# Designing a minibinder against a Streptomyces sigma factor

The target was a sigma-70 family RNA polymerase sigma factor from Streptomyces.

Target sequence: MTADPIAPLSEAAKRVAERLVFGDTDGAIAAHLYLSVHGVRSQLQAARRHVGCPPGASRAVLVHSLLIARHVDPPVCRRPAPHLDENEQRLLLALTRHSRNATIGAAIGVSPRDVRAEIDSLLAKTCADNTAHLLGLAHVWELLEDTASASAPSAAGPA

Starting binder: PELSAEDRRLVAEILHLRQEFREAQQQLKDSPPEAMRDLVDGFLEALYEVRERASGEEVEALADQVRREFAERALEYFEGRDRALAAEILAQLA

Backbone model:
Amino acid sequence: MTADPIAPLSEAAKRVAERLVFGDTDGAIAAHLYLSVHGVRSQLQAARRHVGCPPGASRAVLVHSLLIARHVDPPVCRRPAPHLDENEQRLLLALTRHSRNATIGAAIGVSPRDVRAEIDSLLAKTCADNTAHLLGLAHVWELLEDTASASAPSAAGPA
Amino acid sequence: PELSAEDRRLVAEILHLRQEFREAQQQLKDSPPEAMRDLVDGFLEALYEVRERASGEEVEALADQVRREFAERALEYFEGRDRALAAEILAQLA
């Protein structure tokens, strides 16, 4: 059965997904929703199938897909958007598409073994708990709007 | 090159998940397919989450090896019981 990412999530999957954008751990979600940790994990896999994420997609890719499809709202955050330099922006964009150190590293021009350090630096700068939270915050701060224009920059004229 | 302290902890976590899966699978062998599906999903999710935190290629490779073991054991279970789930598990082996 092929996923239909536009159809609403089940109520169970939506409740779990709403916590994931805050970066909550499996244990915290389980406690909040009165589910077992195993039940939370099962619902996260169901959410991946629903939005058509590749098998083994990172939680960052999942969060990005959920937010693009508007299955959940971005997390609440009152902090102002940080300024990201070109390298940091490139890493943020790579996290929306790639789930493995090798492919993230290729996208940002670093070896796979250095990817974790780059991610940890970006998490610290943004005060994000993990990459799922980071992608939630990126949507709050509208840091990903350039992805829509990357394929046709000349259509916007000089900007 | 030696693993970082964090990666050593992740290796231990992966091996613990492998043992827990083997024990849980045995307890569920006569259960409805949905219970086995939930088991596989939960353990795969746990492995993917550990893999996301890894720095070293060796830790990622170990997580992938254990993931393939989970998928292969699940496939053996589902081939005669639920062709749709077997097909989903085969996709996860790729």
């Amino acid at each position: 059965m092929t996923a239909d990412p536009i159809a609403p999530l089940s109520e169970a999957a939506k409740r779990v997904a709403e916590r994931l954008v805050f970066g909550d751990t499996d244990g915290a979600i389980a406690a909040h929703l009165y589910l077992s940790v195993h039940g939370v994990r099962s619902q996260l896999q169901a959410a991946r199938r629903h939005v058509g994420c590749p098998p083994g997609a990172s939680r960052a890719v999942l969060v990005h897909s959920l937010l693009i499809a508007r299955h959940v709202d971005p997390p609440v955050c009152r902090r102002p958007a940080p300024h990201l330099d070109e390298n940091e922006q490139r890493l943020l964009l790579a996290l929306t598409r790639h789930s493995r150190n090798a492919t993230i590293g290729a996208a940002i021009g670093v070896s796979p073994r250095d990817v974790r350090a780059e991610i940890d630096s970006l998490l610290a700068k943004t005060c994000a708990d993990n990459t799922a939270h980071l992608l939630g915050l990126a949507h709050v701060w509208e840091l990903l709007e350039d992805t829509a224009s990357a394929s046709a920059p000349s259509a916007a004229g000089p900007a | 090159p030696e693993l970082s302290a964090e990666d050593r902890r992740l290796v231990a976590e992966i091996l613990h998940l492998r043992q827990e899966f083997r024990e849980a699978q045995q307890q569920l062998k006569d259960s409805p397919p949905e219970a086995m599906r939930d088991l596989v999903d939960g353990f795969l999710e746990a492995l993917y989450e550990v893999r996301e935190r890894a720095s070293g290629e060796e830790v990622e490779a170990l997580a992938d090896q254990v993931r393939r073991e989970f998928a292969e054991r699940a496939l053996e279970y589902f081939e005669g019981r639920d062709r749709a789930l077997a097909a989903e598990i085969l996709a996860q082996l790729a």

All structures and binding outcomes here are computed predictions, with no experiments behind them.

## Acidic side chains on helices 2 and 3

After E45->W + E60->H, the binder was predicted to bind far more loosely than the starting design, our initial reference. On binder helix 2, E45 had formed salt bridges with target R48 and R59 and a hydrogen bond with target Q45. On helix 3, E60 had paired with target R100. The mutant had no reliable pose, possibly because it gave up negative charge at both sites.

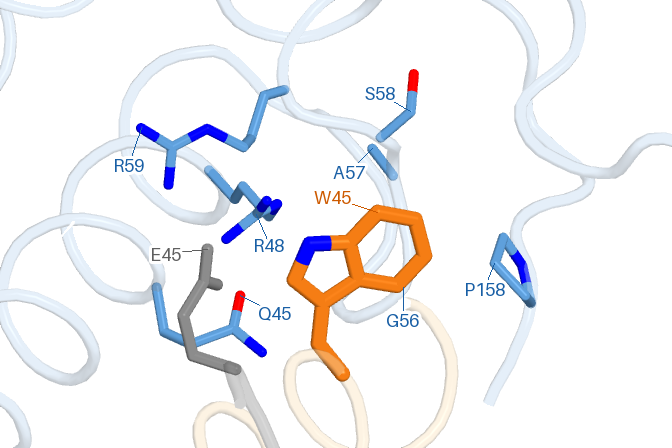
E45->W near target Q45, R48 and R59, with the old side chain gray, the new one orange and target residues blue. Here and below, any dashes link polar atoms that lie close in one sampled model; some don't hold up in repeat predictions, and the text doesn't count them.

For E49->M + E57->Q, the prediction was greatly reduced binding. Binder E49 had rested against target R59, while E57, on helix 3, had only grazed target P112. No dependable complex emerged. Neither glutamate had formed a salt bridge, but their charge may have helped attract this arginine-rich surface.

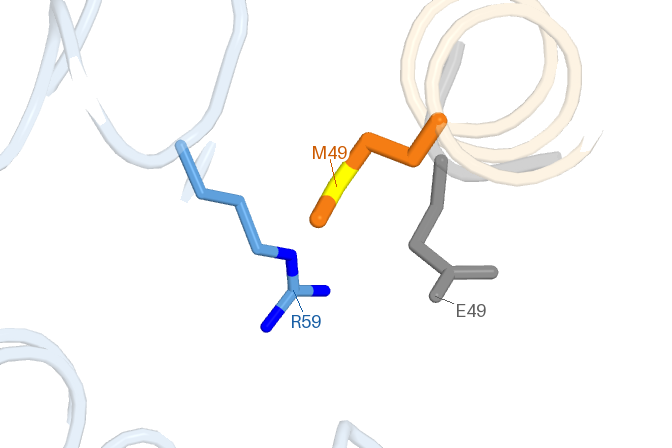
E49->M beside target R59.

The R37->E + E60->Q mutant was expected to bind much less tightly than the reference. Binder R37, on helix 2, had sat near the like charge of target R49, so a glutamate looked reasonable there. However, glutamine at 60 could not keep the salt bridge to target R100, and the mutant could not be placed with confidence. Both losses involving E60 suggested that its charge mattered, although neither isolated it.

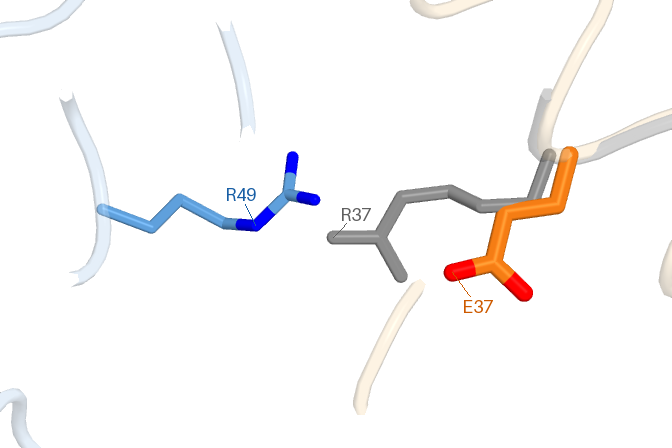
R37->E near target R49, with the mutant laid onto the reference pose.

## The helix 4 edge

With A91->Y + Q92->Y, the binder was predicted to bind about as before, and the reference was kept. Binder Y91 made no lasting contact where alanine had brushed target P55, and Y92 lay against P55 just as glutamine had. The aromatic rings apparently found little extra to grip.

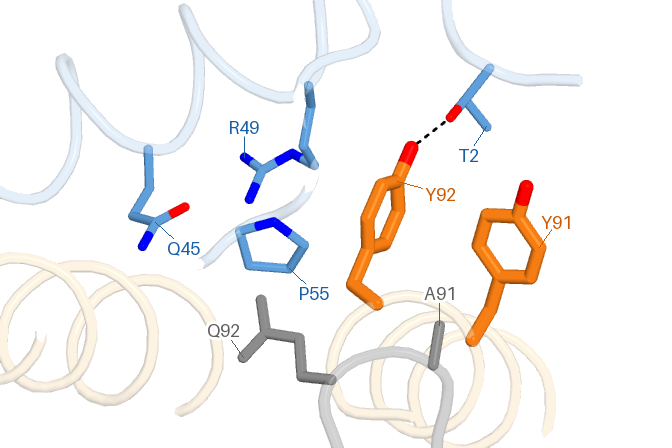
A91->Y + Q92->Y with target Q45, R49 and P55.

## Helix 2 and the loop after it

A46->W + E49->K was predicted to weaken binding sharply, and gave no trustworthy pose. The small binder A46 had fitted against target R41, where tryptophan may have lacked room. Lysine at 49 also put positive charge where glutamate had met target R59. Either could have been responsible.

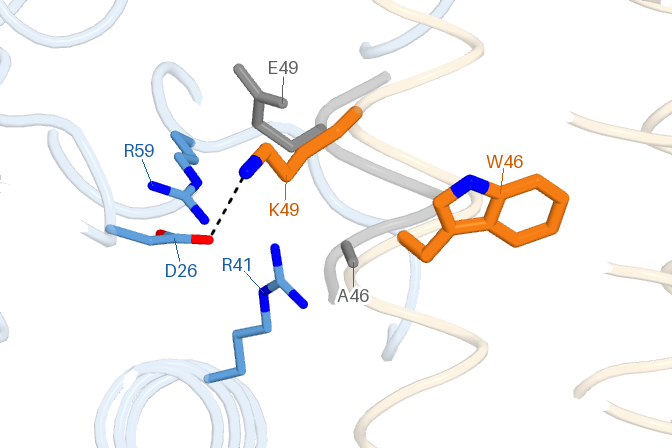
A46->W + E49->K with target D26, R41 and R59.

The E45->D + S55->A mutant was modelled as binding far less tightly than the reference, again without a settled pose. Aspartate kept the charge facing target R48 and R59 but shortened its reach. Binder S55, in the loop, had touched target R116 and hydrogen-bonded through its backbone to target N101. Alanine retains that backbone, but losing the hydroxyl might have altered the loop's shape. The pair could not tell us whether aspartate itself was a problem.

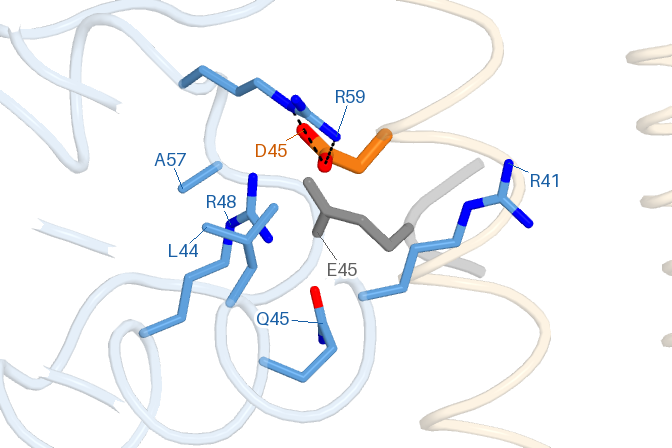
E45->D among target R41, L44, Q45, R48 and R59.

After L39->S + E45->W, the binder was predicted to bind more loosely. Binder L39 had made no stable target contact, and serine only skimmed target H38. This time W45 could be placed: it hydrogen-bonded to target D26 and lay against target R41, L44, Q45, R48, R59 and L62. The site could thus hold a large ring, but the added packing may not have repaid the lost salt bridges.

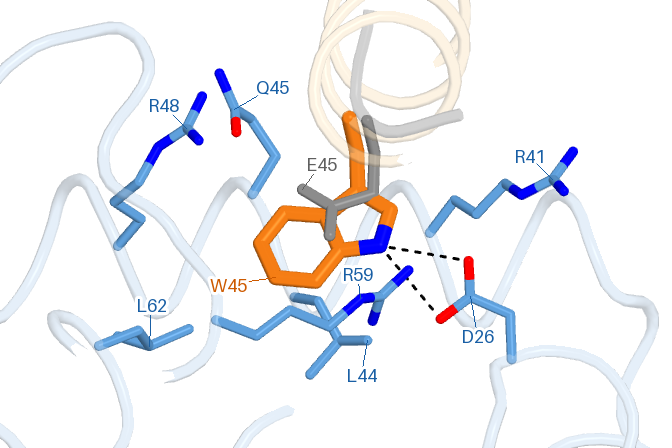
E45->W among target D26, R41, L44, Q45, R48, R59 and L62.

For F43->N + A54->I, the prediction was a large loss of binding, with no credible pose. Binder F43 had scarcely met target H38, and A54 had bonded to target N101 through its backbone, so side-chain contacts explained little. Removing an aromatic from the helix or adding a branched residue to the loop may have disturbed the binder's own shape.

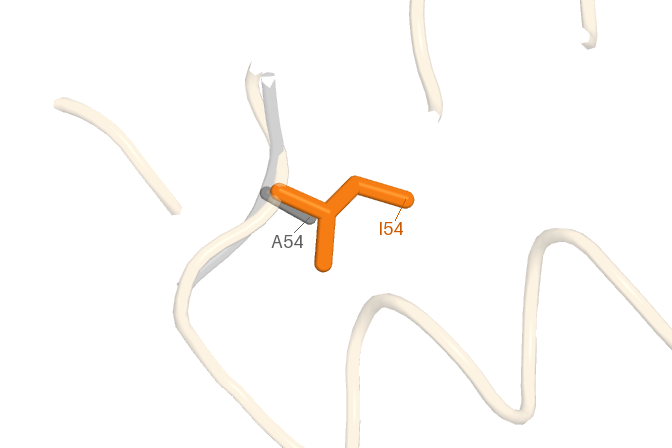
A54->I with the mutant laid onto the reference pose and no target residue close enough to draw.

## Helix 3 and its neighbours

The L44->Q + A61->D mutant was predicted to bind more tightly and became the reference. Binder Q44 grazed target Q45, as leucine had. On helix 3, A61 had made no consistent contact, whereas D61 joined binder E60 and D64 in pairing with target R100. Elsewhere, binder Y48 gained packing on target R48 and a hydrogen bond to the target G56 backbone, while binder Q92 eased away from target P55. The new salt bridge was the most plausible cause, though D61 was never tested alone.

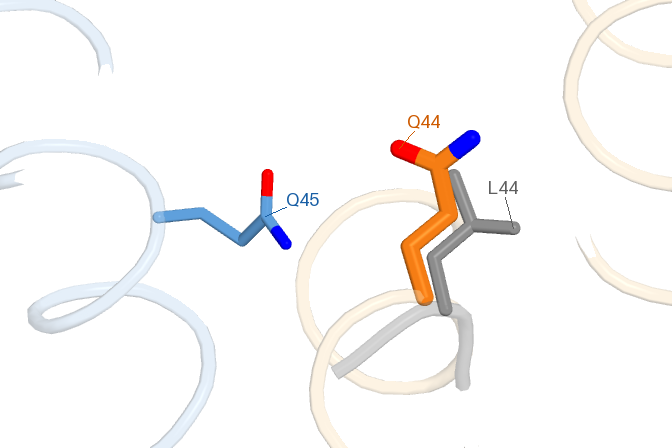
L44->Q beside target Q45.

After E52->S + E57->W, the binder was expected to bind far more loosely, and its position became uncertain. Binder E52, near the end of helix 2, had lain against target R59 and made a backbone hydrogen bond with target R116. E57 had by now settled against target P112. Serine offered much less reach and tryptophan much more bulk, and both removed charge that probably suited the nearby arginines.

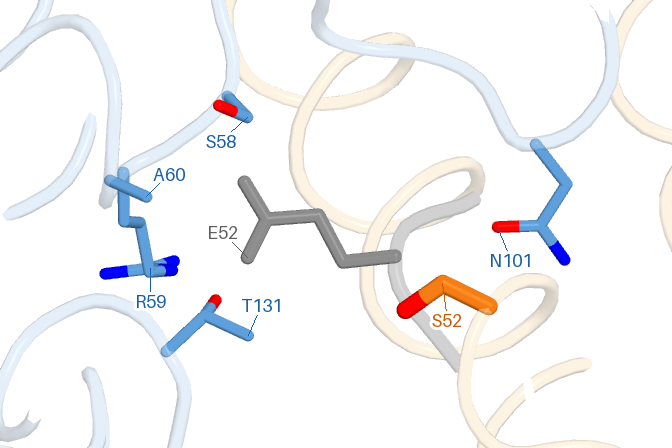
E52->S with target S58, R59, A60, N101 and T131.

## The outskirts on helices 1 and 4

Q27->E + Q92->E was predicted to enhance binding, and both mutations were carried into the new reference. Binder position 27 had no steady contact before or after, and position 92 still only brushed target P55. The contacts did not explain the gain, although a more negative binder might be drawn more strongly to a positive surface.

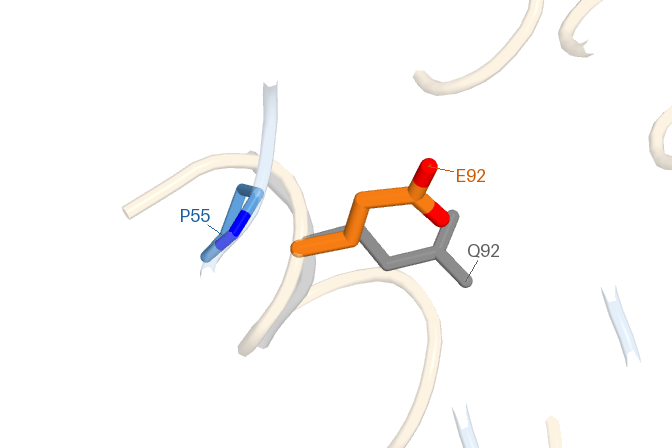
Q92->E beside target P55.

## Facing the target's arginines

The E45->D + Y48->I mutant was expected to bind more tightly than the reference and replaced it. Binder D45 kept the salt bridges to target R48 and R59, although it lost the hydrogen bond to target Q45 and sat near the like charge of target D26. Binder I48 gave up tyrosine's hydrogen bond to target G56 but packed against target R48, G56 and S58. Binder F43 and Q44 also settled onto target H38 and Q45, respectively, so the smaller side chains may have let helix 2 sit closer. Aspartate was therefore acceptable here, suggesting that the earlier loss reflected S55->A or the different background.

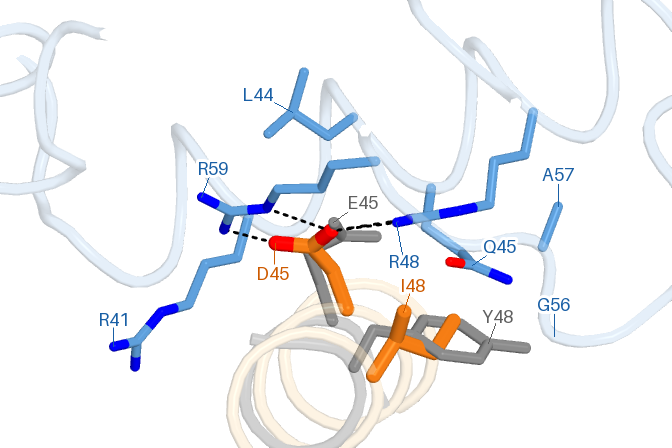
E45->D + Y48->I with target R41, L44, Q45, R48, G56 and R59.

With R37->I + E57->L, the binder was predicted to bind more loosely. Isoleucine removed the like-charge pairing with target R49, but also the packing that binder R37 had provided there. Binder L57 added target A102 to the existing P112 contact. Meanwhile, binder D38 lost a backbone hydrogen bond to target S42, E88 lost its packing on target R49, and binder R51 approached the like charge of target R100. The local gains apparently did not offset these wider changes.

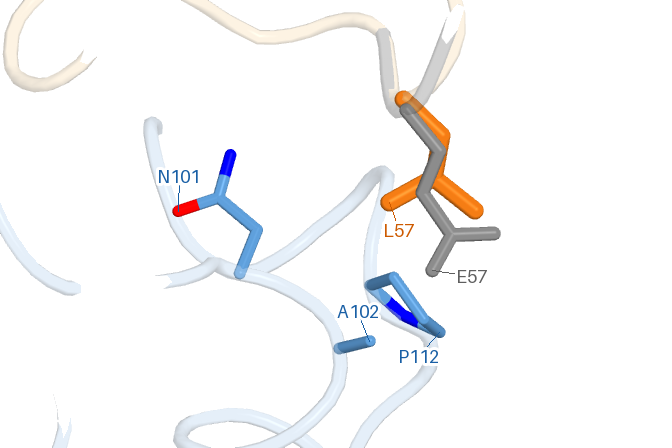
E57->L with target N101, A102 and P112.

For E49->K + E57->R, the prediction was much weaker binding, in a different pose. Binder K49 now lay against the like-charged target R49, whereas glutamate had met target R59, and binder R57 lost the contact with target P112. Reversing these charges probably made the original placement unfavorable.

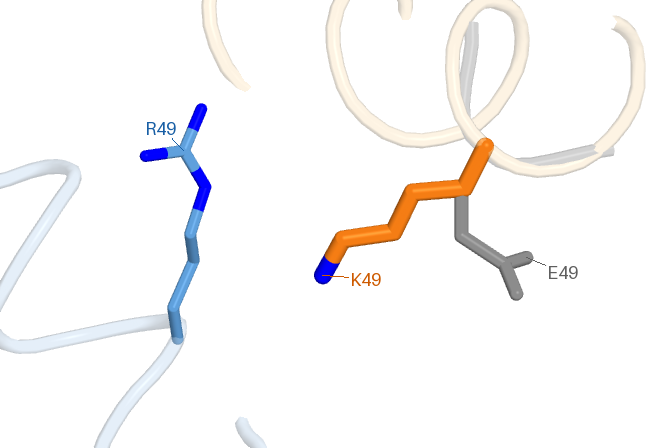
E49->K near target R49, with the reference binder laid onto the new pose.

The D45->R + I48->R mutant was modelled as binding far less tightly than the reference and had no convincing pose. Arginine at binder position 45 replaced the acidic partner of target R48 and R59, while arginine at 48 replaced a hydrophobic contact with that same R48. Repulsion and crowding were both plausible.

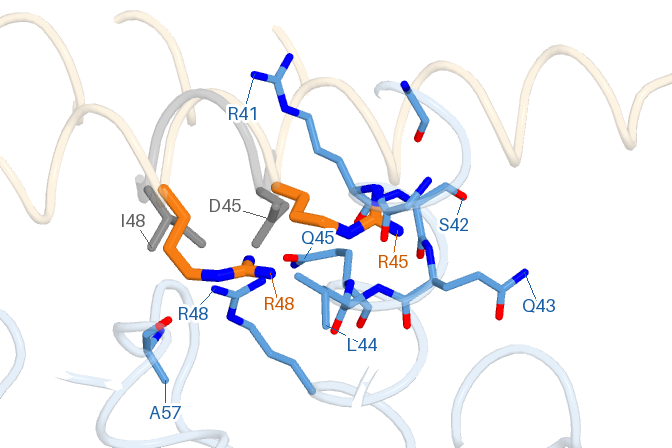
D45->R + I48->R near target R41, Q45 and R48, with the mutant laid onto the reference pose.

## What this target wants

The best design carried Q27->E + L44->Q + E45->D + Y48->I + A61->D + Q92->E. It had a confidently modelled interface and was predicted to bind far better than the start.

Final binder: PELSAEDRRLVAEILHLRQEFREAQQELKDSPPEAMRDLVDGFQDALIEVRERASGEEVEDLADQVRREFAERALEYFEGRDRALAAEILAELA

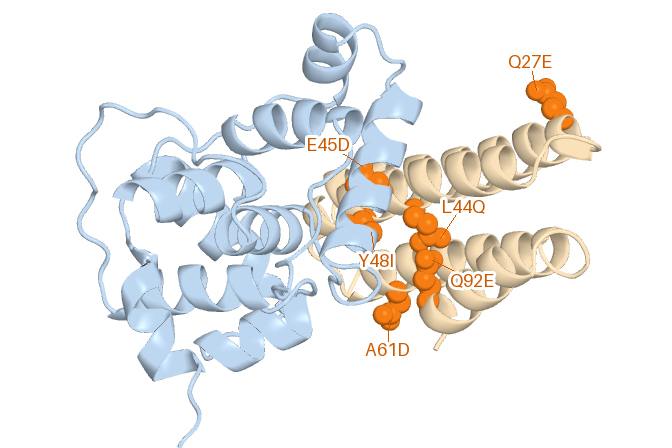
The whole final complex, with the target pale blue, the binder pale orange and side chains that differ from the start shown as orange spheres.

The predictions favored acidic side chains facing the target's arginines. On helix 2, binder D45 paired with target R48 and R59, and D41 with target R49. On helix 3, binder E60, D61 and D64 surrounded target R100, and E58 met target R113. In the final model, binder E88 and E92 also formed salt bridges with target R49, a pairing not seen when E92 was introduced.

Around these charges, the favored design had a small residue at binder position 46 against target R41, a compact hydrophobic one at 48 against target G56 and S58, and glutamates at 49 and 52 along target R59 and at 57 against target P112. It also kept binder A54 and S55, whose backbone bonded to target N101.

The predictions argued against adding positive charge at binder positions 45, 48, 49 or 57, trading interface acids for neutral or bulky residues, and altering the loop. Because every mutant carried a pair of mutations, these preferences were inferred from combinations and remained tentative for any single position.